# Fitting a nanobody to a helical site on ribosomal protein bS16

How can a binder cover a greasy surface while satisfying the charges scattered around it? The largely helical site on small ribosomal subunit protein bS16, from a Candidatus Acetothermia bacterium, poses this problem: leucine, methionine, valine and alanine lie beside acidic and basic side chains that are costly to shield from water.

Target sequence: MAAKIRLKKVGRKGQASYRVVVLDGRKPRDAKVVDDLGFYDPKTDPATYEVKNDAALKWLMDGAKATSAVRDILSRAGVMAAWDAAKREQVASKGK

Starting nanobody: EVQLVESGGGLVQAGGSLRLSCVASGIISDNNVLAWYRQPPGNERDWVATIYRRATIYADSVKGRFTVSRDNAKNTLYLQMNSLEPEDTATYYCWDRDRRIWGQGTLVTVSS

The predicted pose of the binder on its target:
């Protein structure tokens, strides 16, 4: 089971802010946070992104699955584009 | 016990270029997450760039001007800095995320 990267709500209702967390994919009901990649606050203008991009890149490159909300956040830092480019290059080198 | 030693900092005019080096005393490989951070005078340490395997990512403030790379045979991480601006003045640190170690830093001063 691949690890999952998702948002974890940490604010009160109506005052939502989020941590970006990595969950073990083996037992979703009992999933344990295995890494905390940082903080996202959509209420500020502009929205606040305090994400550990080096950690996020490593998890994605190692096979973690990001939710669509997390992919949007990571795309702003260029993490998703770098991940996609690296995967495309790796496939090309194997195919010769 | 692995140490990181940065070098290549100095004084440079705005618009100029510098290349920083970070030599590791241990083996680095494509499986290491390596990064550059910088600390402007009187401020906190800010992320600059990361390299993992063949993927690189950059802070918005340096994108298009800075290039991170590595030479695993020399256990060295590089940061090529072009089109330098006074706002790039900082002590630059390399960071090995897997070992959780910092280098000692190299000072870059960009004069207007």

All structures and effects on binding here are computed, judged from how a predictive model rates the interface, and none is measured. Residues are numbered sequentially along each chain, without an antibody numbering scheme. Each mutant is compared with the parent sequence, the best design up to that point.

The nanobody begins with its CDR2 loop lying across target L57, M61 and D62. CDR1, CDR3 and framework residue W47 meet the neighboring surface around target N53, D54 and K58.

## Y52D + A55I

In the binder's CDR2, Y52 rests against target L57, K58 and M61 and hydrogen-bonds to D62. Binder A55 touches target L57, M61 and A82.

The mutant is a far poorer predicted binder, with no reliable placement on the target. Aspartate probably sacrifices the ring's packing while bringing negative charge near target D62, and isoleucine may crowd the helices.

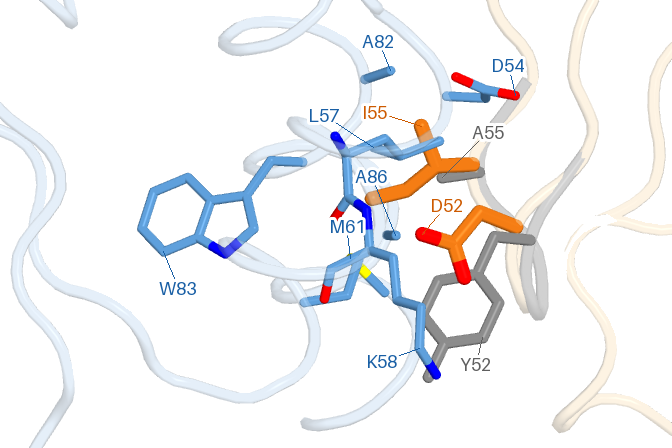
Y52D + A55I overlaid on the parent pose near target L57, K58 and M61, with old side chains gray, new ones orange and target residues blue. These views use one predicted model apiece and draw its polar contacts as dashes; the text counts only contacts that most of the models share.

## R53P + D98E

Binder R53, in CDR2, lies against target M61 and forms a salt bridge with D62. Binder D98, in CDR3, grazes target K58.

This pair is predicted to destabilize the complex severely, leaving its geometry uncertain. Proline cannot make the salt bridge and restricts the backbone, so it seems the likelier cause, although the longer glutamate may contribute.

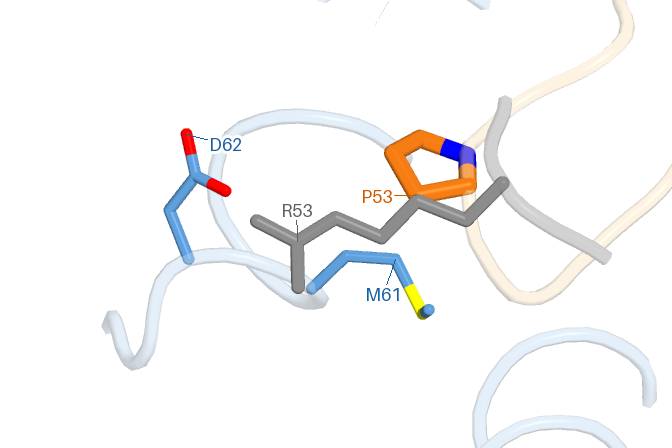
R53P overlaid on the parent pose beside target M61 and D62.

## T50S + Y52H

Binder T50, in CDR2, packs against target D54, while Y52 spans target L57, K58, M61 and D62.

The mutant underperforms badly in silico, and no dependable pose emerges. Both substitutions look conservative, but serine lacks a methyl group and histidine has less reach than tyrosine, which may loosen the fit.

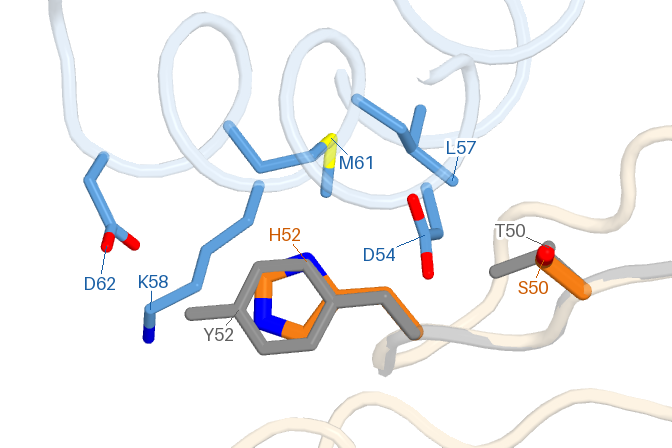
T50S + Y52H overlaid on the parent pose near target D54, K58 and D62.

## R53I + A55P

Binder R53 pairs with target D62, and binder A55 nestles against target L57, M61 and A82.

The result comes out far behind in the prediction, without a credible binding mode. Removing the charge pair and constraining CDR2 with proline could each be responsible.

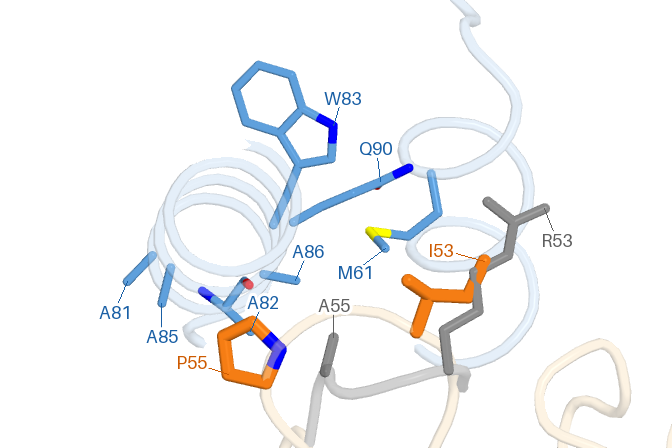
R53I + A55P overlaid on the parent pose near target M61, A82 and A86.

## D30N + R97Q

Binder D30, in CDR1, has no consistent target partner. Binder R97, in CDR3, forms a salt bridge with target D35 and covers D54 and A55.

A much weaker binder is expected, and its position is unresolved. Glutamine plausibly gives up the charge pair without offering enough nonpolar surface in return.

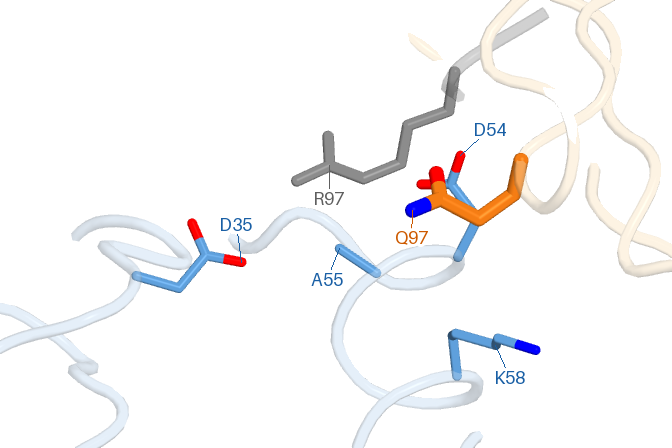
R97Q beside target D35, D54, A55 and K58.

## I57L + R97Y

Binder I57, in CDR2, touches target N53, L57 and V79. Binder R97 reaches target D35 and lies over D54 and A55.

These substitutions are predicted to stabilize the complex, and both enter the parent sequence. Binder L57 now meets target N53, G78 and V79, while Y97 packs against target D54, A55 and K58. Binder Y37, in the framework, and T50 gain hydrogen bonds to target D54, though binder A55 loses target A82. Closer packing and better polar pairing apparently outweigh the lost salt bridge, but neither substitution can be credited alone.

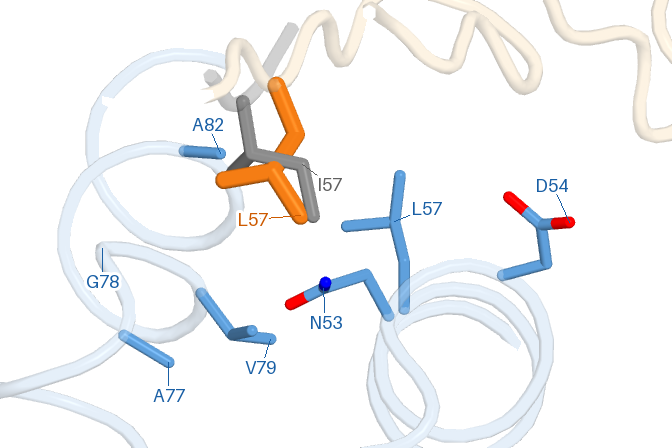
I57L near target N53, L57, G78 and V79.

## N31Q + Y97V

Binder N31, in CDR1, only brushes target K58. Binder Y97 covers target D54, A55 and K58.

This mutant is a poorer predicted binder. Q31 finds no lasting partner, and V97 touches only target D54. That aspartate loses its contact with binder V33 and its hydrogen bond with T50, while binder R54 leaves target A86. Valine may be too short to fill the space.

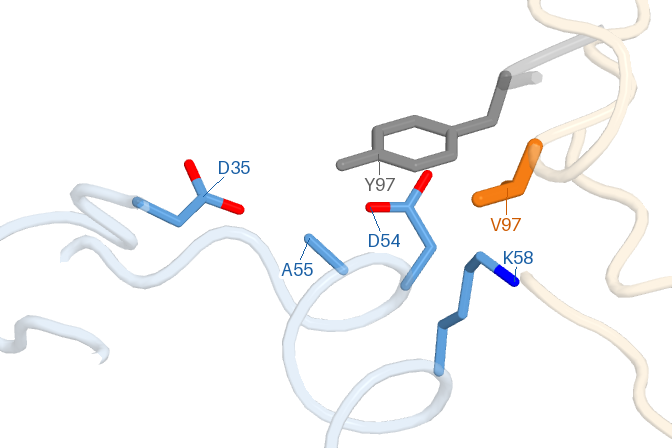
Y97V near target D54, A55 and K58.

## R53S + R54K

Binder R53 contacts target M61 and D62. Its CDR2 neighbor R54 rests on target A86 and E89.

The pair comes out behind in the prediction. S53 makes no persistent contact, and K54 keeps only target E89. Binder Y97 gains a hydrogen bond to target D35, which apparently cannot offset the lost salt bridge and packing.

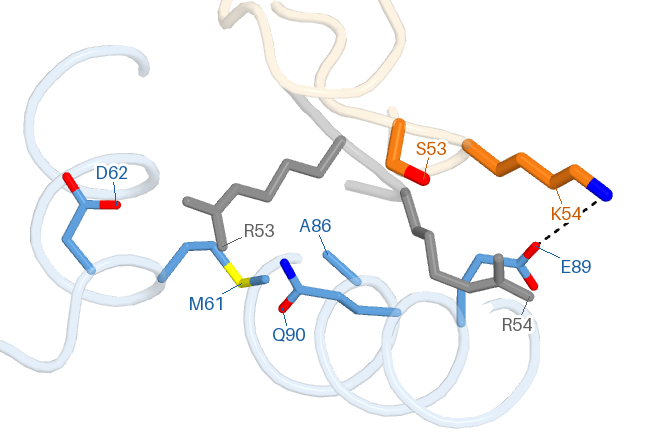
R53S + R54K near target M61, D62, A86 and E89.

## A35F + Y97S

Binder A35, in CDR1, makes glancing contact with target D54, while Y97 lies across target D54, A55 and K58.

The complex is predicted to be greatly destabilized, with no trustworthy pose. Phenylalanine may crowd target D54, and serine probably leaves the patch beneath the tyrosine uncovered.

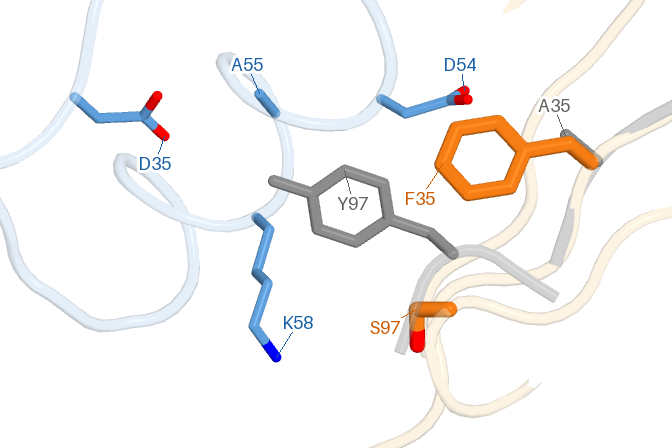
A35F + Y97S overlaid on the parent pose near target D54, A55 and K58.

## Y52A + W95Y

Binder Y52 packs along the target helix and hydrogen-bonds to D62. Binder W95, in CDR3, donates a hydrogen bond to target D54.

This mutant is expected to bind far more weakly and has no well-defined placement. Alanine removes both ring and hydroxyl, while tyrosine at 95 may hold its donor in the wrong place for the aspartate.

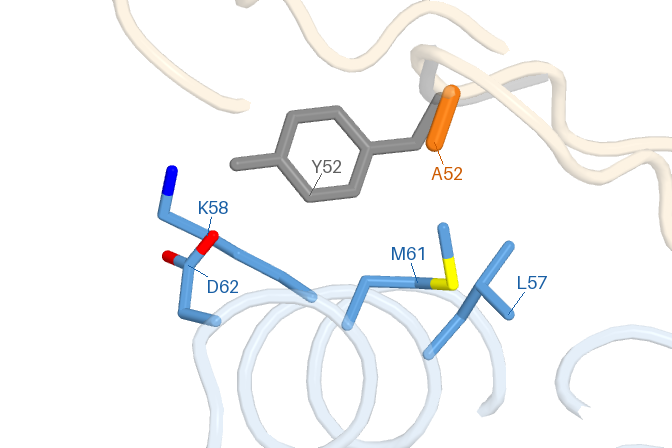
Y52A overlaid on the parent pose near target L57, K58, M61 and D62.

## D30N + T50I

Binder D30 has no regular contact with the target. Binder T50 hydrogen-bonds to target D54 and packs against it and target L57.

The mutant outperforms the parent sequence in silico, so both substitutions are kept. N30 remains unengaged. I50 packs against target N53 and D54, while binder L57 loses target N53. Isoleucine keeps threonine's branched shape and may fill the space better, with binder W95 still supplying a hydrogen bond to the aspartate. An indirect effect of D30N remains possible, though its presence here suggests that R97Q caused the earlier predicted loss.

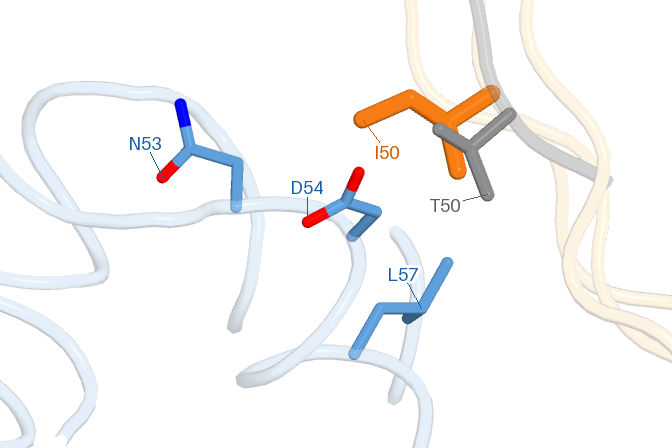
T50I near target N53, D54 and L57.

## R53I + Y97R

Binder R53 touches target M61 and pairs with D62. Binder Y97, which here reverts to its starting identity, covers target D54, A55 and K58.

The prediction puts this mutant far behind, with no convincing pose. Arginine at 97 supported a pose in the starting design, so suspicion falls mainly on R53I and the missing salt bridge, although losing the tyrosine may add to it.

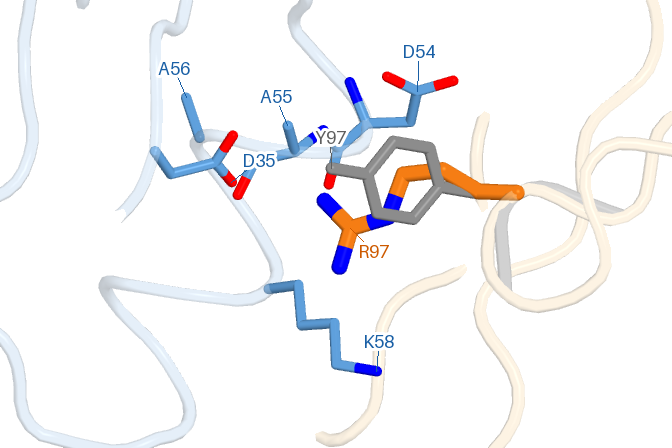
Y97R overlaid on the parent pose near target D35, D54, A55 and K58.

## R54L + L57K

In the parent sequence, binder R54 now forms a salt bridge with target E89 and touches Q90. Binder L57 sits on target G78, V79 and A82.

A far poorer predicted binder results, with an uncertain orientation. The polarity is probably mismatched at both places: leucine faces charged and polar residues, while lysine brings charge to a nonpolar patch.

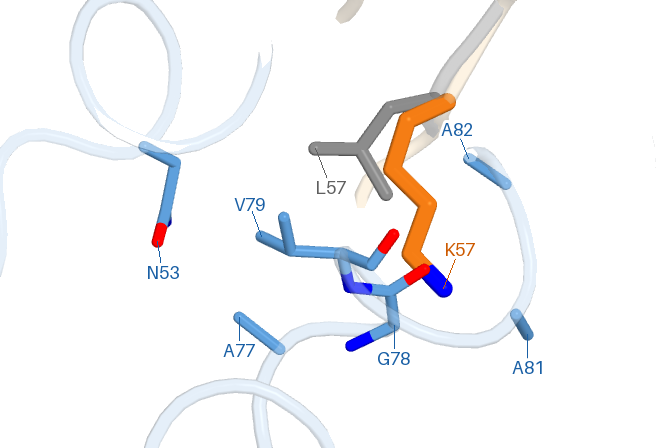
L57K overlaid on the parent pose near target G78, V79 and A82.

## R54K + Y97A

Binder R54 engages target E89 and Q90, and Y97 packs over target D54, A55 and K58.

In silico, the mutant underperforms by a wide margin and finds no reliable pose. R54K retained a pose when paired with R53S, so removing the ring at 97 is the likelier main cause.

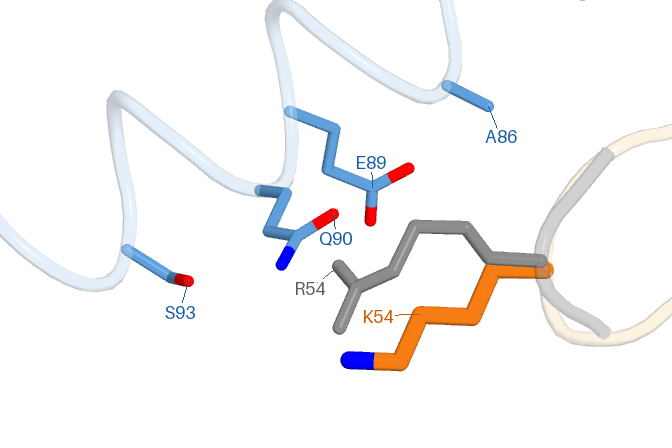
R54K overlaid on the parent pose near target A86, E89 and Q90.

## A55L + T56Y

Binder A55 fits against target L57 and M61. The next CDR2 residue, T56, skims target A82.

The pair is predicted to destabilize the complex sharply, and the placement becomes unreliable. Leucine at 55 may overfill a tight space, as isoleucine may have earlier, but the tyrosine's effect cannot be separated.

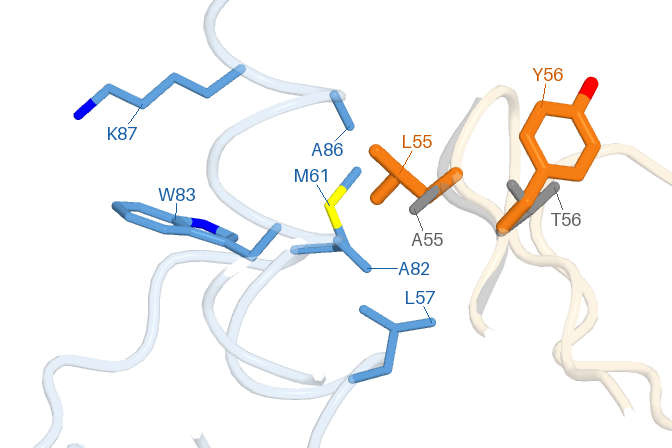
A55L + T56Y overlaid on the parent pose near target L57, M61 and A82.

## W95R + D98W

Binder W95 hydrogen-bonds to target D54, and binder D98 now forms a salt bridge with target K58.

Much weaker binding is expected, with no clear pose. Arginine could pair with an aspartate, but may not reproduce the fit of the rigid indole. Tryptophan at 98 also removes the lysine's counter-charge.

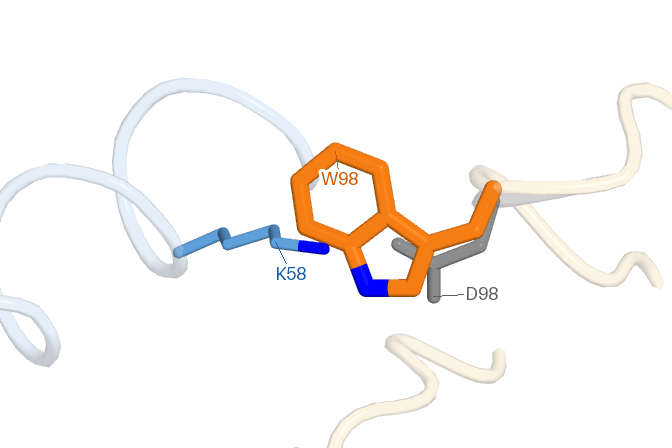
D98W overlaid on the parent pose beside target K58.

## I50L + Y58N

Binder I50 packs against target N53 and D54. Binder Y58, in CDR2, lightly touches target A77.

This mutant comes out far behind in the prediction. L50 keeps the same partners and N58 has none, but the nanobody shifts. Binder Y52 loses target D62 while gaining target L57 and A86, the R53 salt bridge breaks, and binder D46 approaches the like-charged target E50. Altered branching at 50 or the missing ring at 58 may move CDR2 out of register.

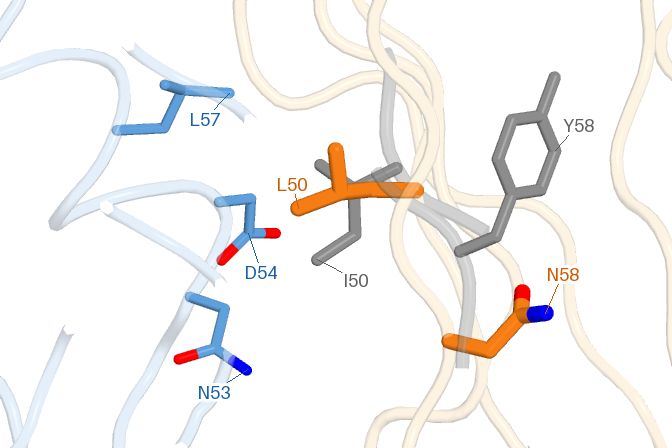
I50L + Y58N with target N53, D54 and L57.

## T56F + Y97L

Binder T56 has marginal contact with target A82, while Y97 rests on target D54, A55 and K58.

The mutant is a better predicted binder and becomes the parent sequence. F56 still only grazes target A82, and L97 keeps target D54 and A55 but loses K58. These contacts do not explain the gain, though they suggest that position 97 need not be aromatic.

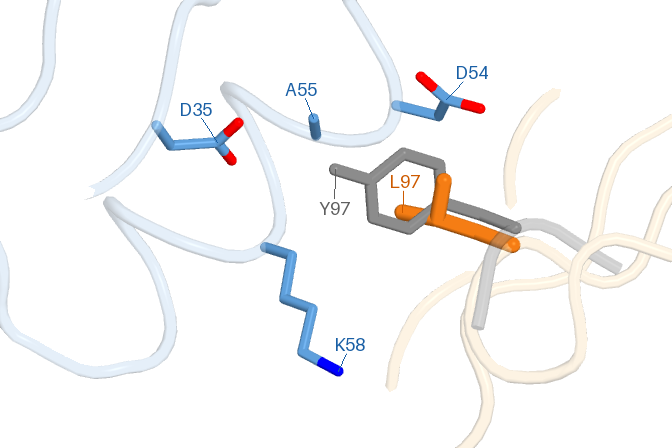
Y97L near target D35, D54, A55 and K58.

## The design with D30N + T50I + T56F + I57L + R97L

This last parent sequence is the best overall. It is expected to be a much stronger binder than the starting nanobody, and its interface is modelled with confidence.

Final sequence: EVQLVESGGGLVQAGGSLRLSCVASGIISNNNVLAWYRQPPGNERDWVAIIYRRAFLYADSVKGRFTVSRDNAKNTLYLQMNSLEPEDTATYYCWDLDRRIWGQGTLVTVSS

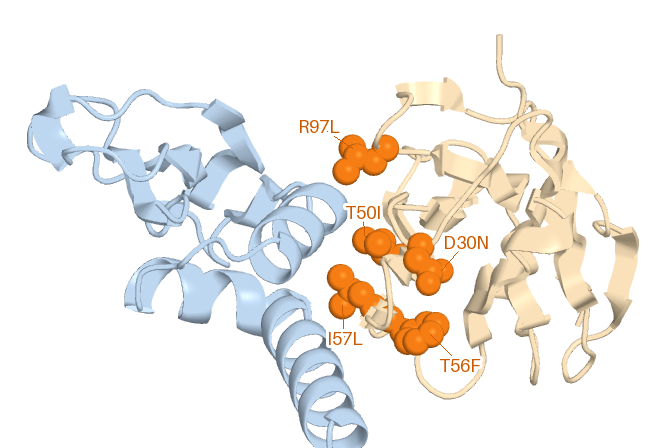
The final complex, with the target pale blue, the binder pale orange and side chains that differ from the start as orange spheres.

The predictions favor a binder that gives the target's charges polar partners. Binder Y52 and R53 engage target D62, Y37 and W95 hydrogen-bond to target D54, and D98 pairs with target K58. Arginine at binder 54 reaches target A86 and Q90. Every mutant that replaces Y52, R53, R54, W95 or D98 is a poorer predicted binder, although each carries a second substitution.

Around these anchors, the predictions favor nonpolar side chains of suitable size: isoleucine at binder 50 against target N53 and D54, a small alanine at 55 against target L57 and M61, and leucine at 57 on target G78, V79 and A82. Position 97 appears to suit leucine or tyrosine, each large enough to cover target D54 and A55. Binder V33 and W47 add packing but are never varied, and the roles of N30 and F56 remain unclear.

The changes to avoid, as far as these paired predictions show, are proline at binder 53 or 55, added bulk at 35 or 55, charge at 57, a short side chain at 97, and anything that pulls CDR2 away from target D62.